# Side-chain changes in a minibinder for exodeoxyribonuclease 7 small subunit

The target is the exodeoxyribonuclease 7 small subunit from Lachnospiraceae.

Target sequence: MQKKQRNKPAEKESGEKKPSIEENLANIESVIARLEEPQTTLEEAFILYEEGIKLVKQASESISHVERQMEILSGDIDNE

Starting binder: SASRLRLRIARERAIAAEAAKRLDKLESKLSGDKAVPIKGLRDILSVLASGGSADDVKRQLDELQAAVNQ

The predicted pose of the binder on its target:
């Protein structure tokens, strides 16, 4: 019987919800901290690595998005 | 404004650089199979931190993800 928030991926729309920079950084930190623990198994390390790739991808997309916004805005001049 | 957006990017890159340093230190303490995923993640964090173009980061991420999914 599975109903509940666990299933709320349906709010999907932001299902992969672009996390804020703060959320993304906190998630990356959590992955690193978990990898630093001696009891982390090889299996867990690969799972954490996959999560880390996903998080870094989101960070790269966030940077790319901001760069495009700056290009549009800086058609004005706001860099000096 | 663009100043605020640049600060967001700089903060994200700084965190990636710190994370890469932590993984580099961790990797130097480990040898064996567990170092493989740690080195991979350190590499992509280093790319993100170095300020390379978004295209370069994306390409490296796609390569690393393909290796995992392979």
């Amino acid at each position: 019987m599975q109903k509940k928030q666990r299933n709320k991926p349906a709010e999907k729309e932001s299902g992969e919800k672009k996390p804020s920079i703060e959320e993304n950084l906190a998630n990356i930190e959590s992955v690193i901290a978990r990898l630093e623990e001696p009891q982390t198994t090889l299996e867990e390390a690969f799972i954490l690595y996959e999560e880390g790739i996903k998080l870094v991808k989101q960070a790269s997309e966030s940077i790319s998005h901001v760069e495009r916004q700056m290009e549009i805005l800086s058609g004005d001049i706001d860099n000096e | 404004s663009a100043s605020r957006l640049r600060l967001r990017i700089a903060r994200e890159r700084a965190i990636a650089a710190e994370a890469a340093k932590r993984l580099d230190k961790l990797e130097s303490k480990l040898s064996g199979d567990k170092a493989v995923p740690i080195k991979g993640l350190r590499d992509i964090l280093s790319v993100l931190a170095s300020g390379g173009s978004a295209d370069d980061v994306k390409r490296q991420l796609d390569e690393l993800q393909a290796a995992v999914n392979q």

None of these binders has been made or tested, so every structure and binding effect is a prediction.

## 1. K34G

Q: Does the K34G variant lose affinity for the target?

A: Yes, predicted affinity is lost. Glycine may loosen the binder's second helix, but neither this candidate nor the start has a reliable placement on the target.

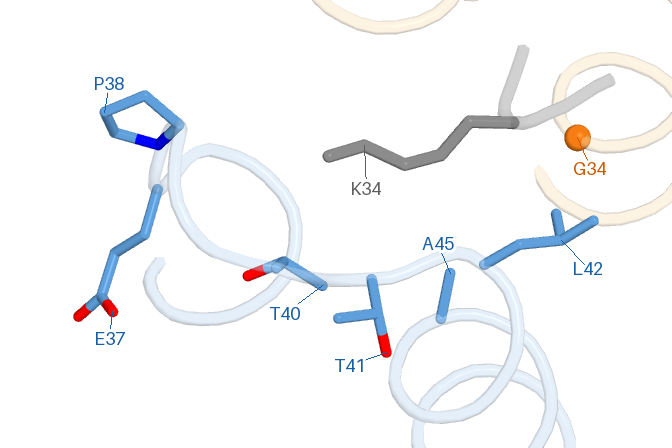
K34G near target Thr40, Leu42 and Ala45, with the old side chain gray, the new one orange and target residues blue. Dashes in these pictures mark polar contacts in a single prediction; the text goes by what most predictions agree on, which may be fewer bonds.

## 2. R8K

Q: Does R8K undermine the running best's hold on the target?

A: No, it is predicted to keep pace, and the start stays. The change preserves a positive charge in the binder's first helix; its contacts are uncertain.

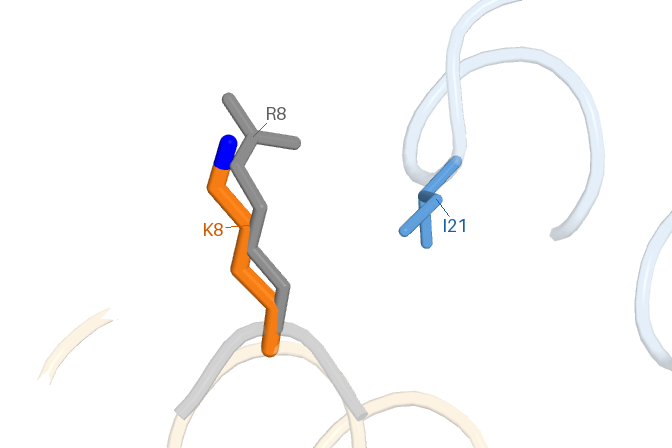
R8K beside target Ile21.

## 3. L26Y+P37V

Q: Would L26Y+P37V outcompete the running best for the target?

A: No, it is expected to lose. The binder's first helix gains an aromatic ring and its second loses a proline. Without trustworthy contacts, the cause remains open.

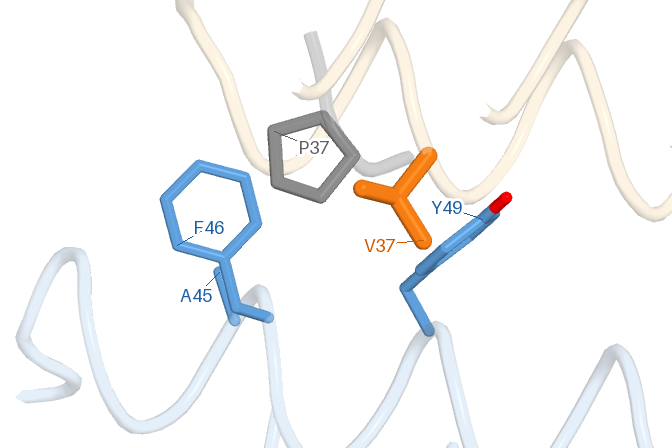
P37V with target Ala45, Phe46 and Tyr49.

## 4. A19K+L26H

Q: Would A19K+L26H hurt how this binder sticks to the target?

A: Yes, it's predicted to hurt. Both changes make the binder's first helix more polar, though the modelled complex is too uncertain to show why that might matter.

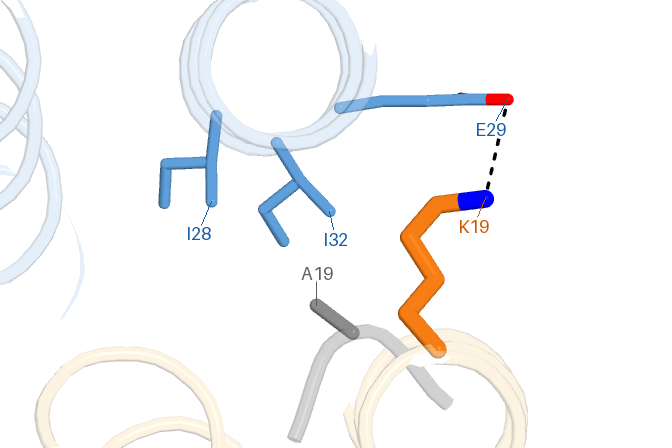
A19K near target Ile28, Glu29 and Ile32.

## 5. P37S

Q: Is binding better after P37S, or not?

A: Not better; it is computed to be worse. Small, polar serine replaces the rigid ring of binder Pro37, with no dependable contacts to explain the loss.

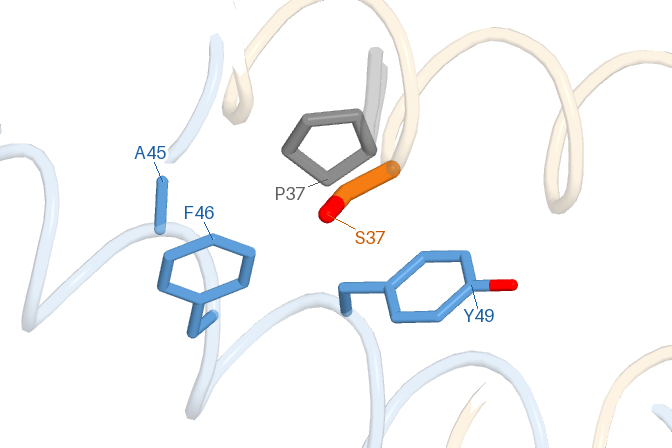
P37S beside target Ala45, Phe46 and Tyr49.

## 6. L26W

Q: Does the L26W variant lose affinity for the target?

A: Yes, modelled affinity falls. Placement remains unresolved, but every candidate with a ring at binder position 26 has fared worse, suggesting that leucine fits better.

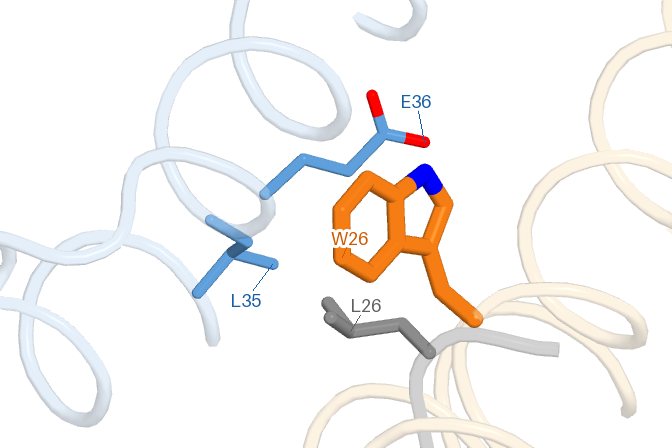
L26W next to target Leu35 and Glu36.

## 7. I15R

Q: Does I15R undermine the running best's hold on the target?

A: No, it greatly strengthens predicted binding and becomes the running best. The binder now docks convincingly, with Arg15 on its first helix lying against target Leu25 and forming a salt bridge with target Glu29. Arginine probably suits this spot because it offers both a hydrocarbon stem and the positive tip that isoleucine lacks.

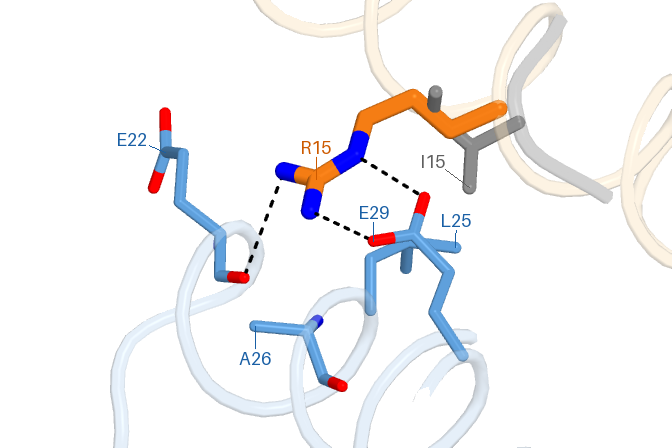
I15R among target Glu22, Leu25, Ala26 and Glu29.

## 8. R15A

Q: Would R15A outcompete the running best for the target?

A: No, it is predicted to lose badly. Binder Ala15 still touches target Leu25 but cannot bridge to target Glu29, which pairs with binder Arg22 instead. With alanine and isoleucine both far behind, arginine's charge and reach look decisive.

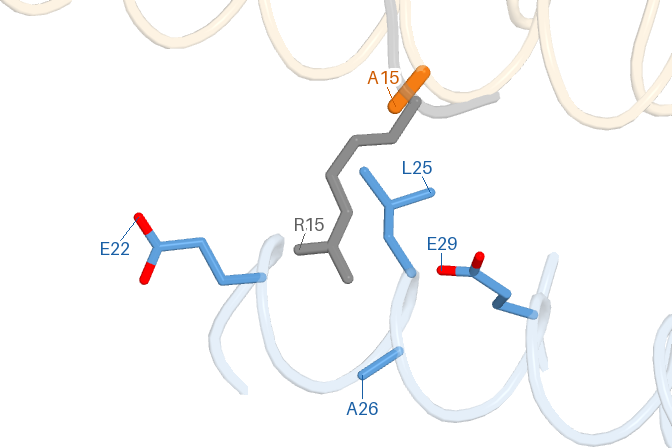
R15A with target Leu25 and Glu29.

## 9. I9F

Q: Would I9F hurt how this binder sticks to the target?

A: Yes, it's predicted to hurt a lot. Ile9, in the binder's first helix, rests against target Ile63 and Val66; phenylalanine also reaches target Ile21 and Glu67. These added contacts don't explain the loss, although the rigid ring may fit awkwardly.

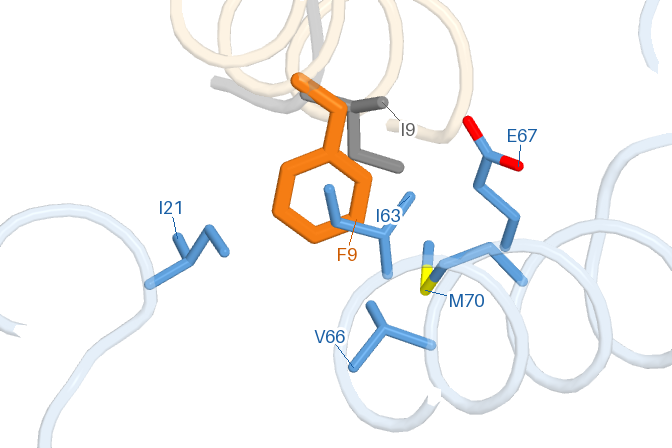
I9F amid target Ile21, Ile63, Val66 and Glu67.

## 10. E12D+S53H

Q: Is binding better after E12D+S53H, or not?

A: Not better; predicted binding is worse. Shortening binder Glu12 keeps contact with target Ile21 and Leu25 but withdraws from the like-charged target Glu22. In a binder loop, Ser53 grazes target Ser60 and Ser64, whereas histidine grazes only the latter. Neighboring binder Ala54 leaves target Ser60 and Glu61, so lost packing may outweigh any eased repulsion.

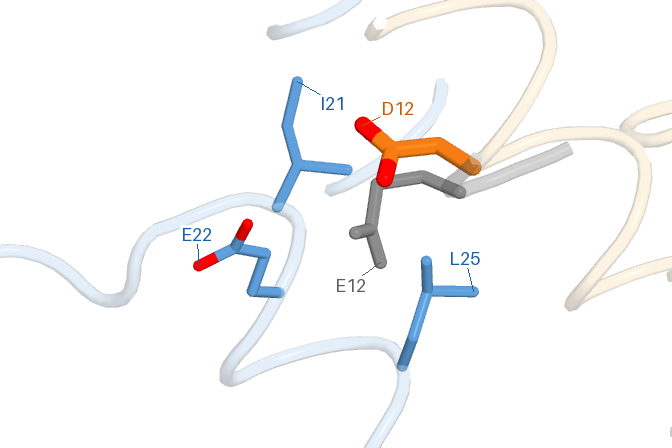
E12D beside target Ile21, Glu22 and Leu25.

## 11. R22V+V36W

Q: Does the R22V+V36W variant lose affinity for the target?

A: Yes, predicted affinity drops sharply. Arg22, in the binder's first helix, lies on target Ile32 and pairs with target Glu36; valine meets target Val31 and Ile32 but forfeits the salt bridge. Binder Val36 brushes target Phe46, while tryptophan finds no stable partner. The whole binder also shifts, making blame hard to assign.

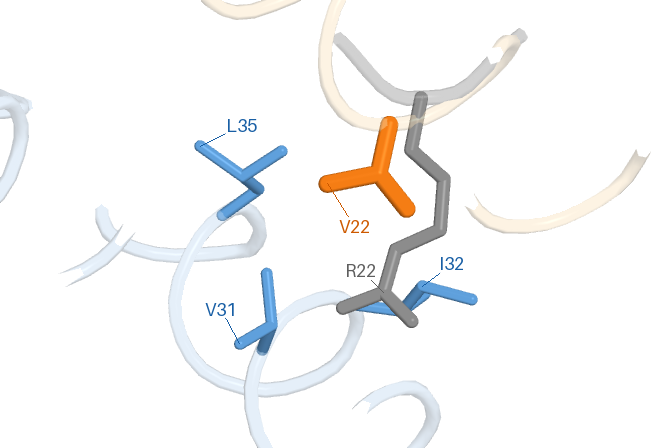
R22V near target Val31, Ile32 and Leu35, with the old binder superimposed on the new pose.

## 12. R8W+L23I

Q: Does R8W+L23I undermine what the running best already does well?

A: Yes, it severely undermines predicted binding, and the binder's placement becomes uncertain. Beforehand, binder Arg8 forms a salt bridge with target Glu22 and binder Leu23 sits against target Ile32. Losing the charge, moving the side-chain branch, or both could be responsible.

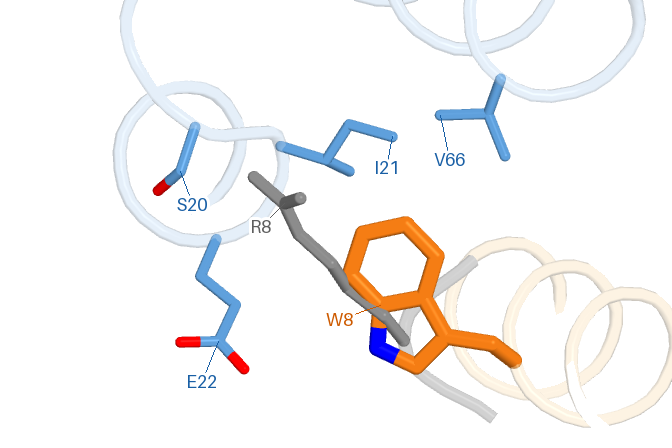
R8W with target Ile21, Glu22 and Val66.

## 13. R22F

Q: Would R22F outcompete the running best for the target?

A: No, it is expected to lose by a wide margin, and it no longer docks reliably. Phenylalanine could cover target Ile32 but cannot form a salt bridge with target Glu36, which suggests that binder Arg22 supplies more than packing.

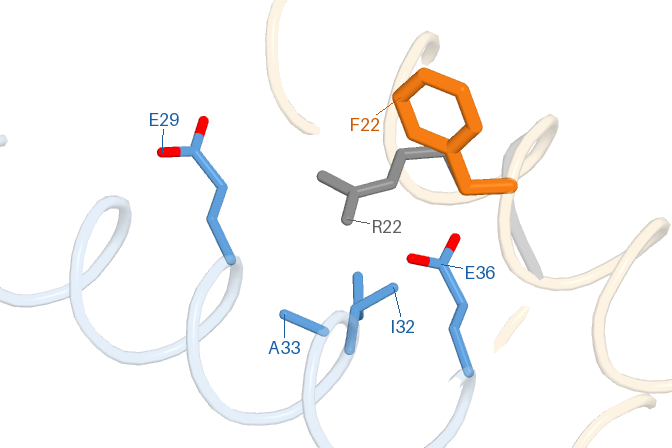
R22F overlaid on the earlier design's pose, near target Glu29, Ile32 and Glu36.

## 14. R6V

Q: Would R6V hurt how this binder sticks to the target?

A: No, no real effect is predicted, and the change is not kept. Either side chain reaches target Met70 from the binder's first helix, so the charge seems dispensable.

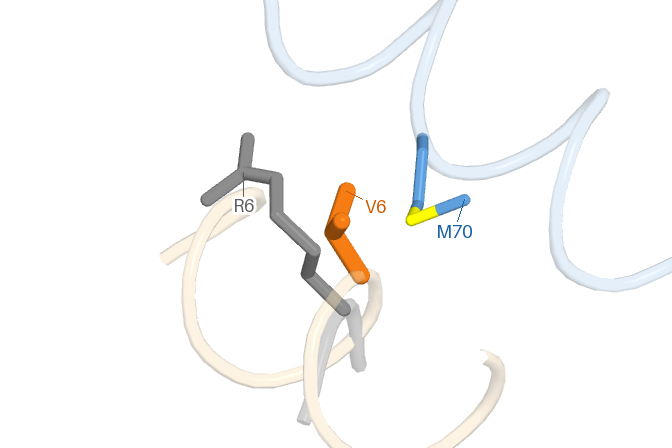
R6V beside target Met70.

## 15. A16R+D33E

Q: Is binding better after A16R+D33E, or not?

A: Not better; it is computed to be far worse, with no settled placement. In the running best, binder Ala16 skims target Leu25 and binder Asp33 leans on target Leu42. Both replacements are longer, and either might crowd the interface.

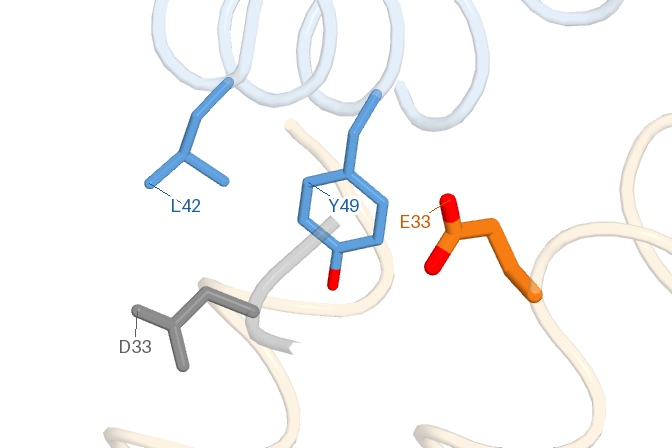
D33E overlaid on the earlier design's pose, near target Leu42 and Tyr49.

## 16. R22A+P37L

Q: Does the R22A+P37L variant lose affinity for the target?

A: Yes, much of its predicted affinity is lost. Binder Leu37 retains proline's contacts with target Ala45, Phe46 and Tyr49, but binder Ala22 hardly reaches target Ile32 and Glu36. The missing salt bridge fits the other losses at position 22, though P37L may contribute.

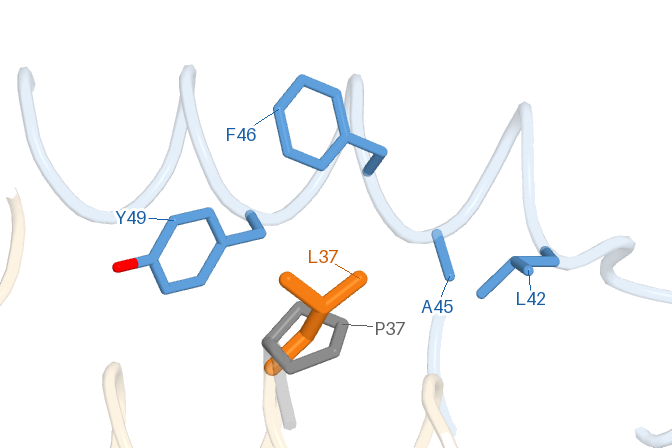
P37L among target Leu42, Ala45, Phe46 and Tyr49.

## 17. L64S

Q: Does L64S undermine what the running best already does well?

A: No, it is predicted to build on it, and is carried forward. Both leucine and serine, in the binder's third helix, make only light contact with target Tyr49. However, binder Gln65 now hydrogen-bonds to that tyrosine, and binder Val68 settles against it and target Phe46. The smaller residue may let the helix approach, outweighing contacts lost at target Ala45 and Ser64.

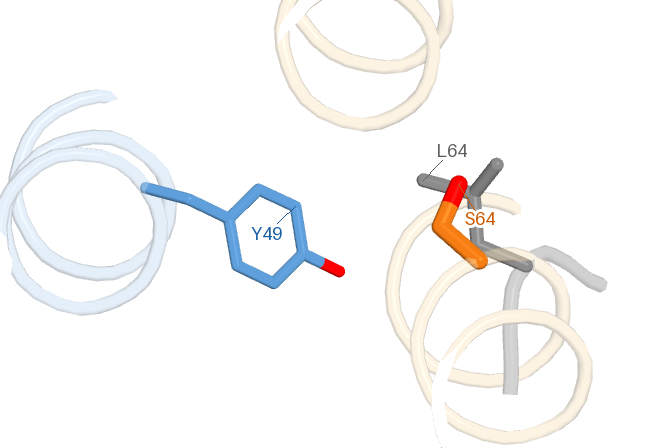
L64S next to target Tyr49.

## 18. L23V

Q: Would L23V outcompete the running best for the target?

A: No, it is predicted to fall far behind. Valine still meets target Ile32 from the binder's first helix, but binder Leu41 and Leu45 lose target Ile53 and Ile28, respectively. Leucine's shape may help seat the second helix, consistent with the poor showing of the candidate containing L23I.

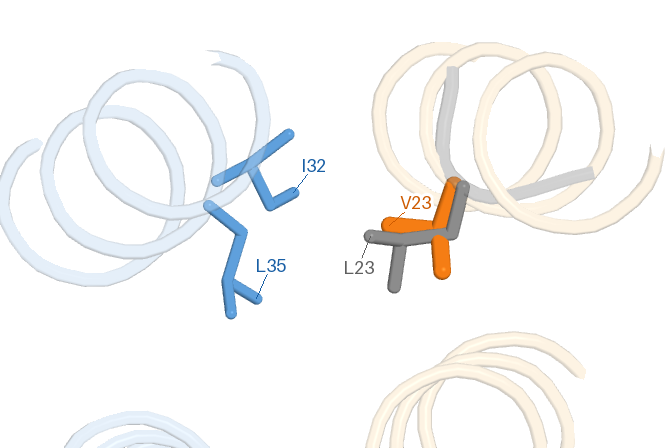
L23V with target Ile32 and Leu35.

## 19. E12W+I44V

Q: Would E12W+I44V hurt how this binder sticks to the target?

A: No, it's actually predicted to help, and both changes are kept. Binder Trp12 retains glutamate's contacts with target Ile21, Glu22 and Leu25 and extends to target Ile63 and Val66. A hydrogen bond to target Glu22 replaces the close approach of two negative charges. Binder Val44, in the second helix, touches target Ile53 and Val56 as isoleucine does. The contacts point toward tryptophan, but neither change is tried alone.

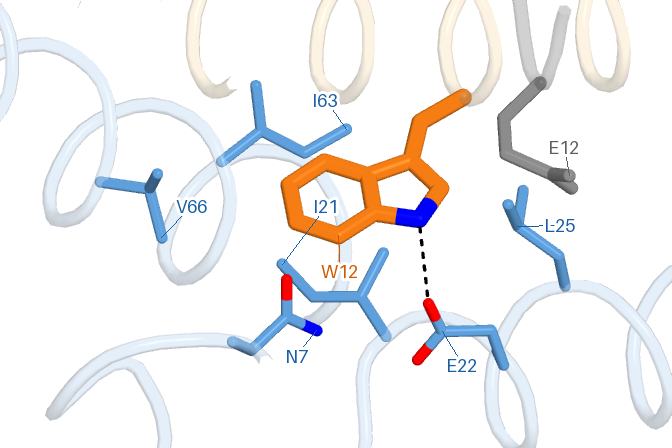
E12W amid target Ile21, Glu22, Leu25, Ile63 and Val66.

## What the predictions favor

The best design overall is candidate 19, which carries E12W+I15R+I44V+L64S and is predicted to bind far better than the start.

Final binder: SASRLRLRIARWRARAAEAAKRLDKLESKLSGDKAVPIKGLRDVLSVLASGGSADDVKRQLDESQAAVNQ

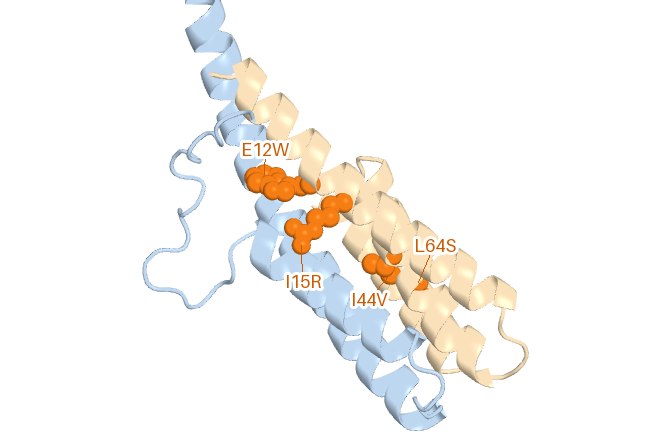
The final complex, with the target pale blue, the binder pale orange and side chains that differ from the start as orange spheres.

The predictions favor arginines facing the target's acidic residues. The evidence is strongest for binder Arg15 and Arg22, which pair with target Glu29 and Glu36 while covering nonpolar neighbors. Binder Arg8 and Arg13 add salt bridges to target Glu22 and Glu67.

They also favor well-fitted nonpolar side chains: binder Ile9 against target Val66, binder Leu23 and Leu26 against target Ile32 and Leu35, and binder Pro37 against target Phe46 and Tyr49. Binder Leu41, Val44, Leu45 and Leu48 continue this surface around target Ile53 and Val56. Tryptophan suits binder position 12, at least alongside Val44, and small serine suits position 64, while position 6 accepts arginine or valine.

In the binder, the predictions argue against removing Arg15 or Arg22, putting aromatic rings at positions 9 or 26, shortening Leu23, replacing Pro37, or introducing glycine at position 34.